The target is a bacterial DUF2513 domain-containing protein.

Target sequence: MKRDWDVIRKILLKVESLPTDDSQVDSTEFEDRGIPNEVAAYHMALLQEAGIIEGGGRKGSSSPYRFAFRLTWQGHELLDQIRRDTVWAAIKARLMQSGVDASVEAVRLAASSLLKQMLD

Starting binder: SEEAEEELQERVKEVIRIVSKLFLKFAVKESGLTDLEEIKEHLRRELANFIREMVGVIRERLAKKSLARFERFARIFAETALEELEKFIEELQ

Here is the predicted structure of the unmutated complex.
């Protein structure tokens, strides 16, 4: 199974949203988003192994189950980078597709366009 | 969902940070000014105009549907852009 960065992003966002360390997200909670438990558990195992999340579960079992209760420092940094990269790509695309050279005007147009899309 | 709205707010903040930084960079370049105090005053005026414009975009999208959402996103825009201005001005010094 290959890493799916959209699955990773969704896991990190869900773990970040936890109010305290005494709550948790488990691999079954992504099924309503179209992510099978085995896929979510696979990615959570990789993220824990890489030191991105803290949690637990059964490794390599016939009935995979994993949970997470917080992002590590490195996990927060990774999520922040993913947000910045995603947003930057959207802004760059609008700047490159504008009929206006890099300028205050180009930035105003890109910002207006992106906000309209995000708030629709 | 509340989670989806919180993530939207975080993405909007990131948009504001990036566009405000680019806006300020180009505003300085396009001004042709070299005096630090003149640059600061120019940036304050230009960013205020930019904020007003973007709040207008937010109003157009949200105000008729939800005044509360409009007010929340307008506040997020203004506060985040002004934070970027202060950081940008500190780096000029």
């Amino acid at each position: 199974m290959k890493r799916d960065w959209d699955v990773i992003r969704k896991i990190l966002l869900k773990v970040e949203s936890l109010p305290t360390d005494d709550s948790q997200v488990d691999s079954t909670e992504f099924e309503d988003r179209g992510i099978p438990n085995e896929v979510a558990a696979y990615h959570m195992a990789l993220l824990q192994e890489a030191g991105i999340i803290e949690g637990g579960g059964r490794k390599g079992s016939s009935s995979p189950y994993r949970f997470a209760f917080r992002l590590t420092w490195q996990g927060h940094e990774l999520l922040d980078q993913i947000r910045r990269d995603t947003v930057w790509a959207a802004i760059k695309a609008r700047l490159m597709q504008s009929g206006v050279d890099a300028s205050v005007e180009a930035v105003r147009l890109a910002a207006s366009s992106l906000l309209k899309q995000m708030l629709d | 969902s509340e989670e989806a709205e919180e993530e939207l707010q975080e993405r909007v903040k990131e948009v504001i940070r990036i566009v405000s930084k680019l806006f300020l960079k180009f505003a300085v370049k396009e001004s042709g000014l070299t005096d630090l105090e003149e640059i600061k005053e120019h940036l304050r005026r230009e960013l205020a105009n930019f904020i007003r414009e973007m709040v207008g975009v937010i109003r157009e999208r949200l105000a008729k549907k939800s005044l509360a959402r409009f007010e929340r996103f307008a506040r997020i825009f203004a506060e985040t852009a002004l934070e970027e201005l202060e950081k940008f001005i500190e780096e000029l010094q």

None of these binders has been made or assayed; every structure and binding effect is a prediction.

## Mutant 1

Together, p.Val15Tyr, p.Glu30Ile and p.Val57Arg render the binder less potent in the prediction. Binder Val15 originally nestles against target Val87, Leu114 and Met118, while binder Glu30 hydrogen-bonds to the backbone of target Val104. The mutant docks differently: Tyr15 reaches target Leu95 and Gly99, Ile30 meets Arg84 and Trp88, and Arg57 exchanges Lys116 for Met96 and Val100. Tyrosine may be too bulky for valine's niche, though any edit could drive the move. The starting design remains the running best.

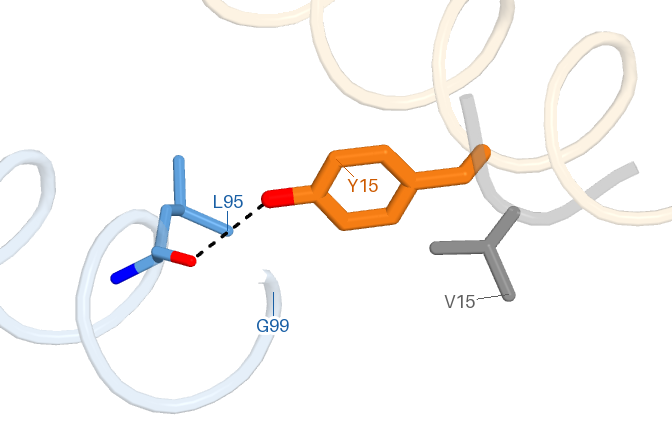
Position 15 in p.Val15Tyr, with the old binder laid onto the new pose: old side chain gray, new orange, target Leu95 and Gly99 blue. The close-ups each come from a single predicted structure, whose polar contacts are dashed; the text follows the consensus of the predictions, so the two can differ.

## Mutant 2

With p.Glu14Leu, p.Phe23Leu and p.Phe73Tyr, predicted binding improves. Binder Leu14 lies against target Arg83 and Val87, where glutamate touched Arg84 and Val87. Leucine plausibly suits both the valine and the hydrocarbon stem of an arginine. Binder Leu23 keeps target Val104 and trades Arg108 for Val107, while binder Tyr73 stays on target Leu119. Credit cannot be divided, and all three edits enter the running best.

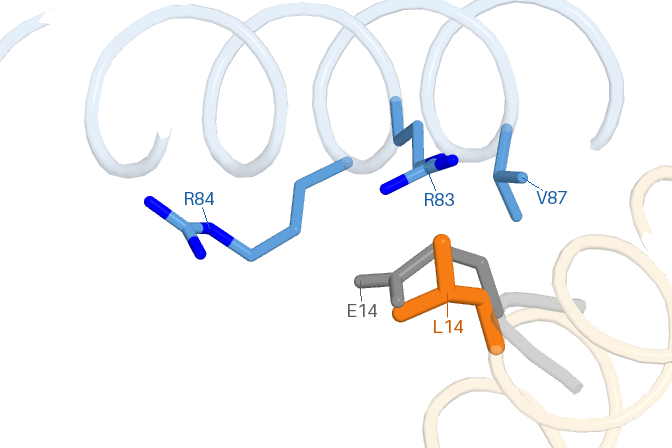
The p.Glu14Leu site, with target Arg83, Arg84 and Val87.

## Mutant 3

Computed against the running best, p.Leu23Phe with p.Arg61Ile is flat for binding. Binder Phe23 holds target Val104 but releases Val107. Binder Ile61 preserves arginine's packing on target Lys116 and Leu119 and adds Asp120, suggesting that a nonpolar surface can serve here. Neither edit is kept.

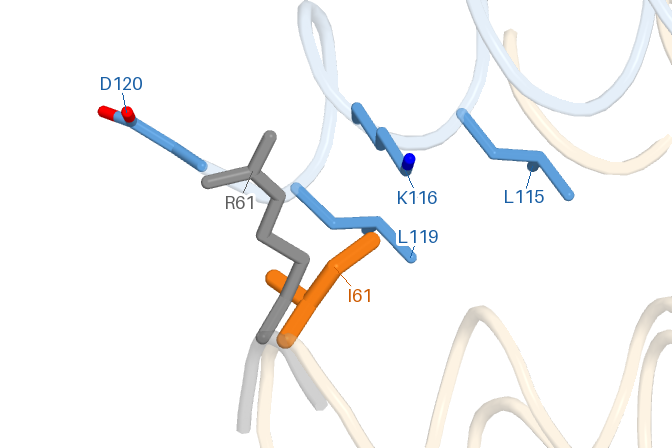
The p.Arg61Ile site, with target Leu115, Lys116, Leu119 and Asp120.

## Mutant 4

The pair p.Glu3Tyr and p.Val19Thr renders the binder more potent in the model. Binder Glu3 hydrogen-bonded to target Ser17. Tyr3 instead rests against target Glu16 and Ser17 and hydrogen-bonds to Glu16 and the Leu13 backbone. A neutral hydrogen-bond donor probably suits this acidic neighbor better than another carboxylate does. Binder Thr19, similar in shape to valine, retains target Ile91 and Ala111. Both edits join the running best.

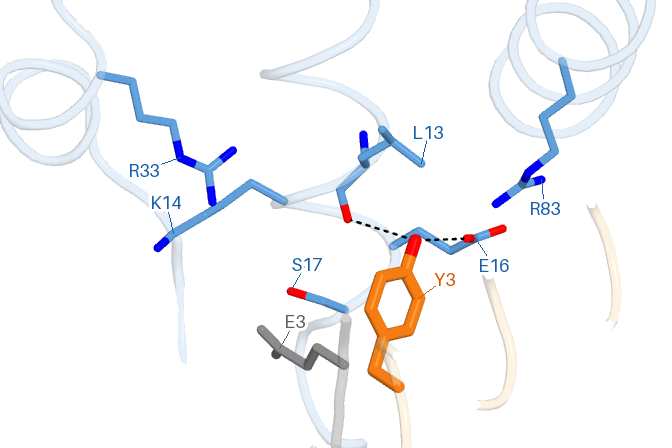
The p.Glu3Tyr site, with target residues including Leu13, Glu16 and Ser17.

## Mutant 5

With p.Val12Trp, p.Met54Leu and p.Arg61Trp, modelled binding weakens. Binder Trp12 adds target Leu119 to valine's partners, Leu115 and Met118, and binder Leu54 keeps methionine's contacts. However, binder Trp61 loses target Lys116, and binder Ile58 parts from target Leu115 and Leu119. Two large indole rings may crowd this patch. The edits are dropped.

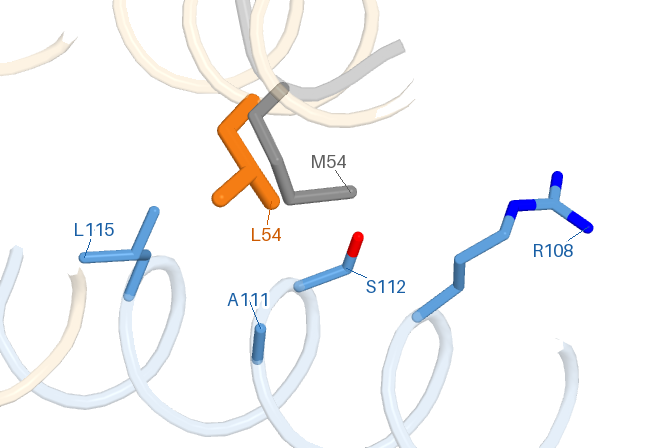
The p.Met54Leu site, with target Arg108, Ala111, Ser112 and Leu115.

## Mutant 6

Relative to the running best, p.Tyr3Phe with p.Arg11Ala computes as negative for binding. Binder Phe3 touches target Leu13 and Ser17 but, lacking a hydroxyl, forfeits tyrosine's hydrogen bonds. Binder position 11 only grazes target Val87 and Met118 with either side chain, so the missing hydroxyl is the likelier cause. Both edits are set aside.

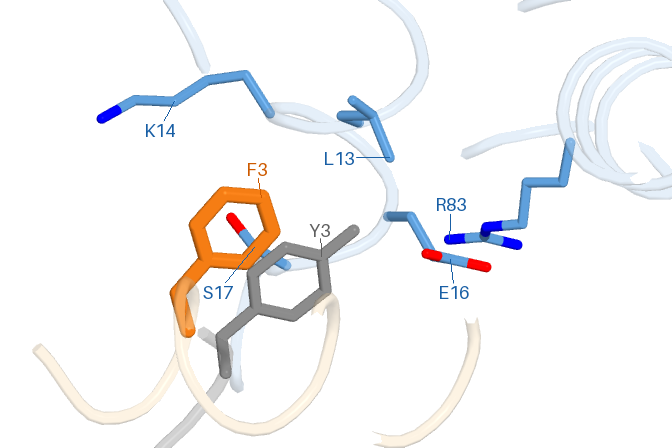
The p.Tyr3Phe site, with target residues including Leu13, Glu16 and Ser17.

## Mutant 7

Introducing p.Leu8Tyr and p.Ile18Pro is predicted to render the binder far less potent. Binder Tyr8 merely brushes target Met118, against which leucine sat firmly. Binder Pro18 keeps target Trp88 and Ile91 but loses Val87, and binder Leu14 slips off target Arg84 and Val87. Proline cannot donate a backbone hydrogen bond and may distort the binder's first helix. The running best stands.

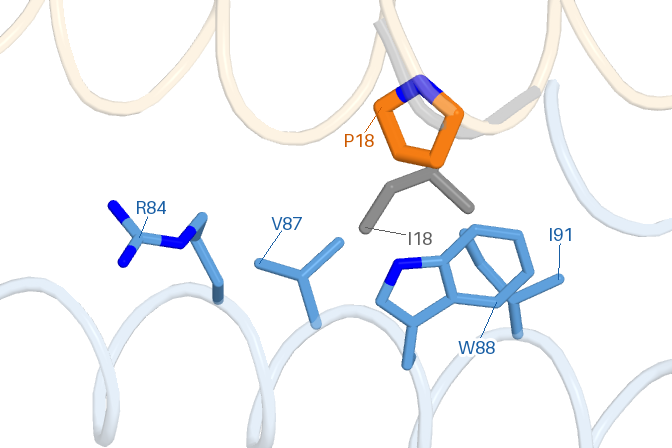
The p.Ile18Pro site, with target Arg84, Val87, Trp88 and Ile91.

## Mutant 8

With p.Glu7Gly and p.Arg69Glu, binding is expected to weaken. Binder Gly7 removes a like-charge approach to target Glu16, but also a salt bridge to target Arg83, and glycine tends to loosen helices. Binder position 69 has no lasting target contact before or after, which points tentatively to position 7. Neither edit is retained.

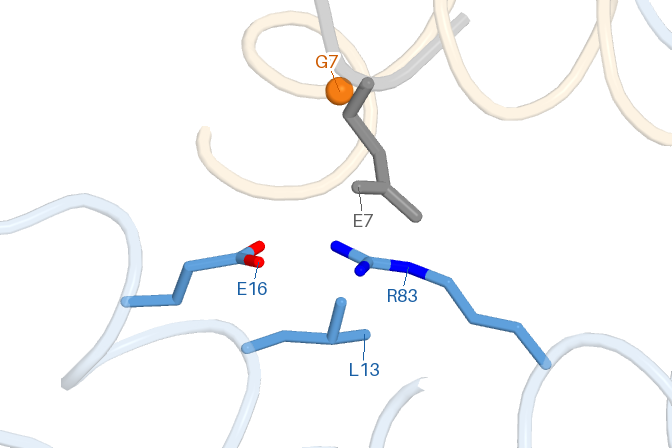
The p.Glu7Gly site, with target Leu13, Glu16 and Arg83.

## Mutant 9

The computed effect of p.Leu14Phe and p.Leu23Trp, against the running best, is strongly negative for binding. Binder Phe14 touches the same target residues as leucine, and binder Trp23 adds target Val107 to Val104. Elsewhere, binder Val12 and Met54 lose target Leu115, and binder Phe50 loses target Ala111. The larger rings may prop the surfaces apart. Both edits are discarded.

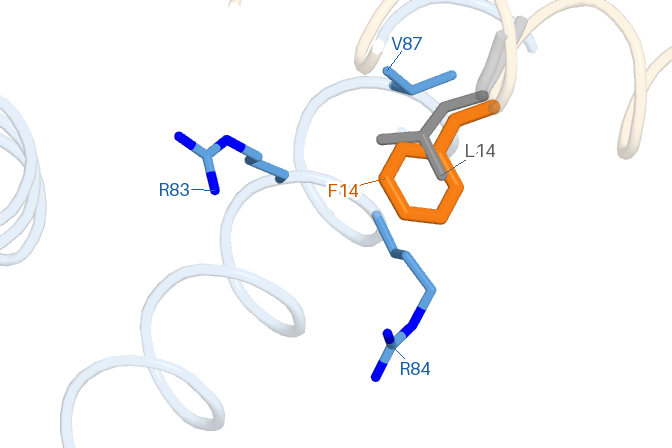
The p.Leu14Phe site, with target Arg83, Arg84 and Val87.

## Mutant 10

Combining p.Tyr3Phe and p.Glu53Asp renders the binder less potent in the model. Binder Phe3 again lacks tyrosine's hydrogen bonds and touches only target Ser17. Binder Asp53, one methylene shorter than glutamate, scarcely reaches target Arg108, and their salt bridge disappears. Either loss could explain the decline. The running best is unchanged.

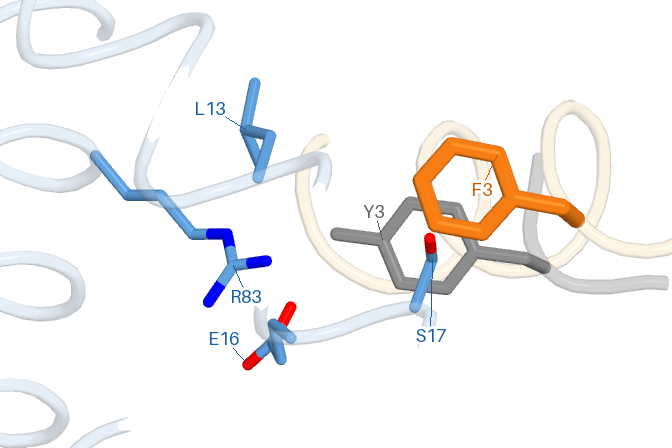
The p.Tyr3Phe site, with target Leu13, Glu16, Ser17 and Arg83.

## Mutant 11

With p.Glu30Leu and p.Val57Met, predicted binding weakens sharply. Previously, binder Glu30 hydrogen-bonded to the backbone of target Val104, and binder Val57 lay against target Leu115 and Lys116. The mutant has no reliable docking arrangement, so its contacts cannot explain the result. Leucine's side chain cannot make that hydrogen bond, but, as in mutant 1, positions 30 and 57 change together. The edits are not kept.

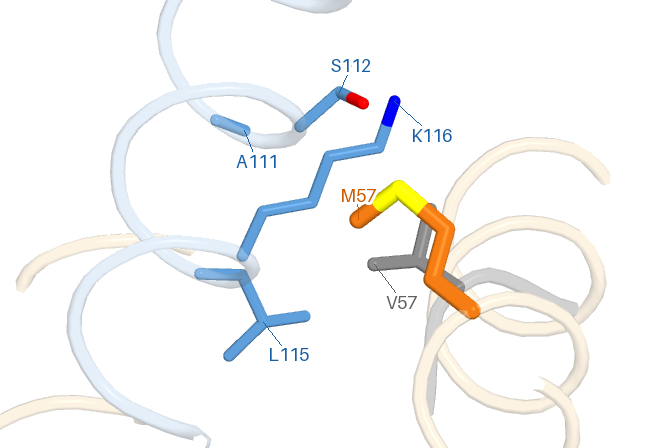
The p.Val57Met site, with the mutant laid onto the earlier pose beside target Ala111, Ser112, Leu115 and Lys116.

## Mutant 12

Compared with the running best, p.Phe50Asp plus p.Glu60Tyr is computed to be flat for binding. Binder Asp50 replaces packing on target Arg108 and Ala111 with a salt bridge to Arg108, which binder Glu46 now also engages. Charge pairing may compensate for the lost ring. Binder Tyr60 gives up a marginal contact with target Lys116. Neither edit is adopted.

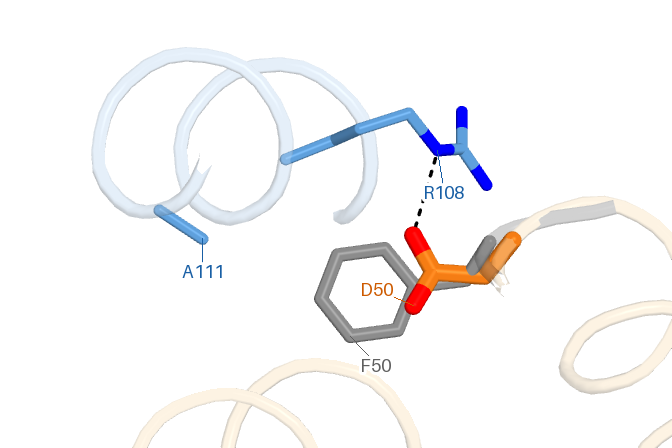
The p.Phe50Asp site, with target Arg108 and Ala111.

## Mutant 13

Together, p.Glu7Tyr and p.Arg11Tyr render the binder far less potent in the prediction. Binder Tyr7 loses the salt bridge to target Arg83 and hydrogen-bonds to target Arg9. Binder Tyr11, unlike the peripheral arginine, pushes in among target Val87, Ala111, Leu114, Leu115 and Met118. The binder shifts, pulling its Leu8, Val12 and Leu14 from established partners, so the new contacts apparently come at the expense of the overall fit. The running best stays.

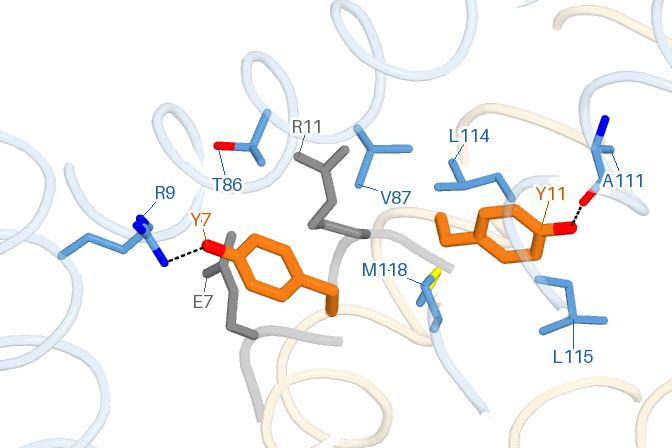
The p.Arg11Tyr and p.Glu7Tyr sites, with the old binder laid onto the new pose and target residues including Arg9, Val87 and Leu115.

## Mutant 14

With p.Phe50Met and p.Met54Val, modelled binding holds steady. Binder Met50 keeps target Arg108 but loses Ala111, and binder Val54 keeps target Ala111 and Leu115 but loses Ser112. A new hydrogen bond from binder Glu53 to target Ser112 may help offset the smaller side chains. The edits are not carried forward.

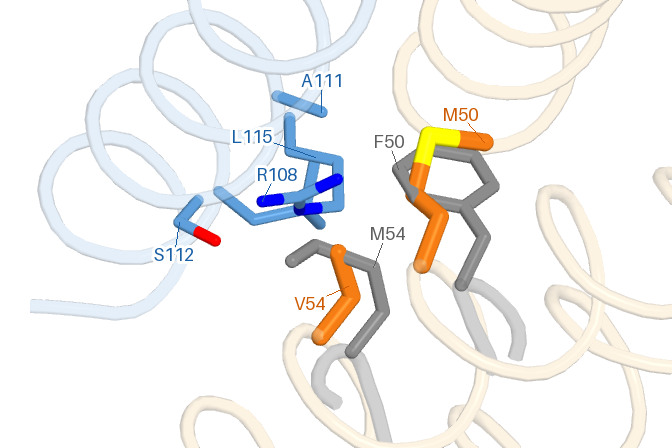
The p.Met54Val and p.Phe50Met sites, with target Arg108, Ala111, Ser112 and Leu115.

## Mutant 15

Against the running best, p.Arg11Thr with p.Leu14Phe computes as strongly negative for binding. Binder Thr11 settles against target Met118, and binder Phe14 adds target Asp80 to leucine's partners, while binder Ile18 loses target Ile91. Both Phe14 mutants fare much worse, suggesting a poor fit for the ring, although neither isolates it. Both edits are dropped.

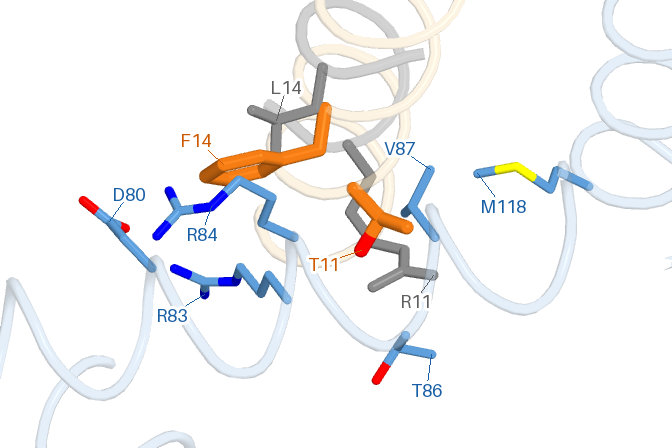
The p.Leu14Phe and p.Arg11Thr sites, with target residues including Asp80, Arg83, Val87 and Met118.

## Mutant 16

The pair p.Val12Phe and p.Lys13Glu is predicted to render the binder more potent. Binder Phe12 extends valine's contacts with target Leu115 and Met118 to Leu119, while binder position 13 stays clear of the target. Phenylalanine plausibly fills this hydrophobic patch well. Tryptophan reaches the same residues in mutant 5, so its larger size or companion edits may explain the difference. Both edits enter the running best.

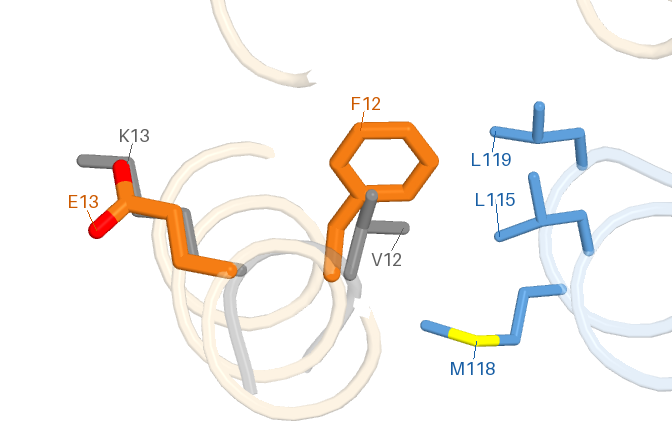
The p.Val12Phe and p.Lys13Glu sites, with target Leu115, Met118 and Leu119.

## What the predictions favor

Mutant 16 is the best design overall, with a confidently modelled interface and far better predicted binding than the start. It carries p.Glu3Tyr, p.Val12Phe, p.Lys13Glu, p.Glu14Leu, p.Val19Thr, p.Phe23Leu and p.Phe73Tyr.

Final binder: SEYAEEELQERFELVIRITSKLLLKFAVKESGLTDLEEIKEHLRRELANFIREMVGVIRERLAKKSLARFERYARIFAETALEELEKFIEELQ

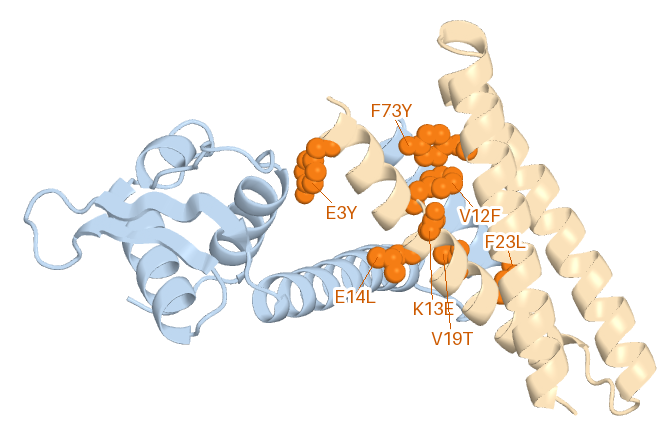
The final complex, with the target pale blue, the binder pale orange and side chains that differ from the start as orange spheres.

The predictions favor an unbroken first helix laying nonpolar side chains along the target's helical face. Binder Leu14, Val15 and Ile18 cover target Val87, Trp88 and Ile91, while binder Leu22, Leu23 and Phe26 cover target Val104 and Val107. Binder Leu8, Phe12, Met54 and Ile58 share the patch formed by target Leu115, Met118 and Leu119.

Around this core, the models favor specific polar partners: binder Tyr3 for target Glu16, binder Glu7 for target Arg83, binder Glu30 for the target Val104 backbone, and binder Glu53 for target Arg108. Binder position 50 appears tolerant, accepting either packing or a salt bridge.

Because edits come in groups, the cautions are inferences. The predictions disfavor proline within the first helix, aromatic rings at binder positions 8, 11, 14 and 15, and removing or shortening those polar partners. Added bulk seems useful only where the target has room for it.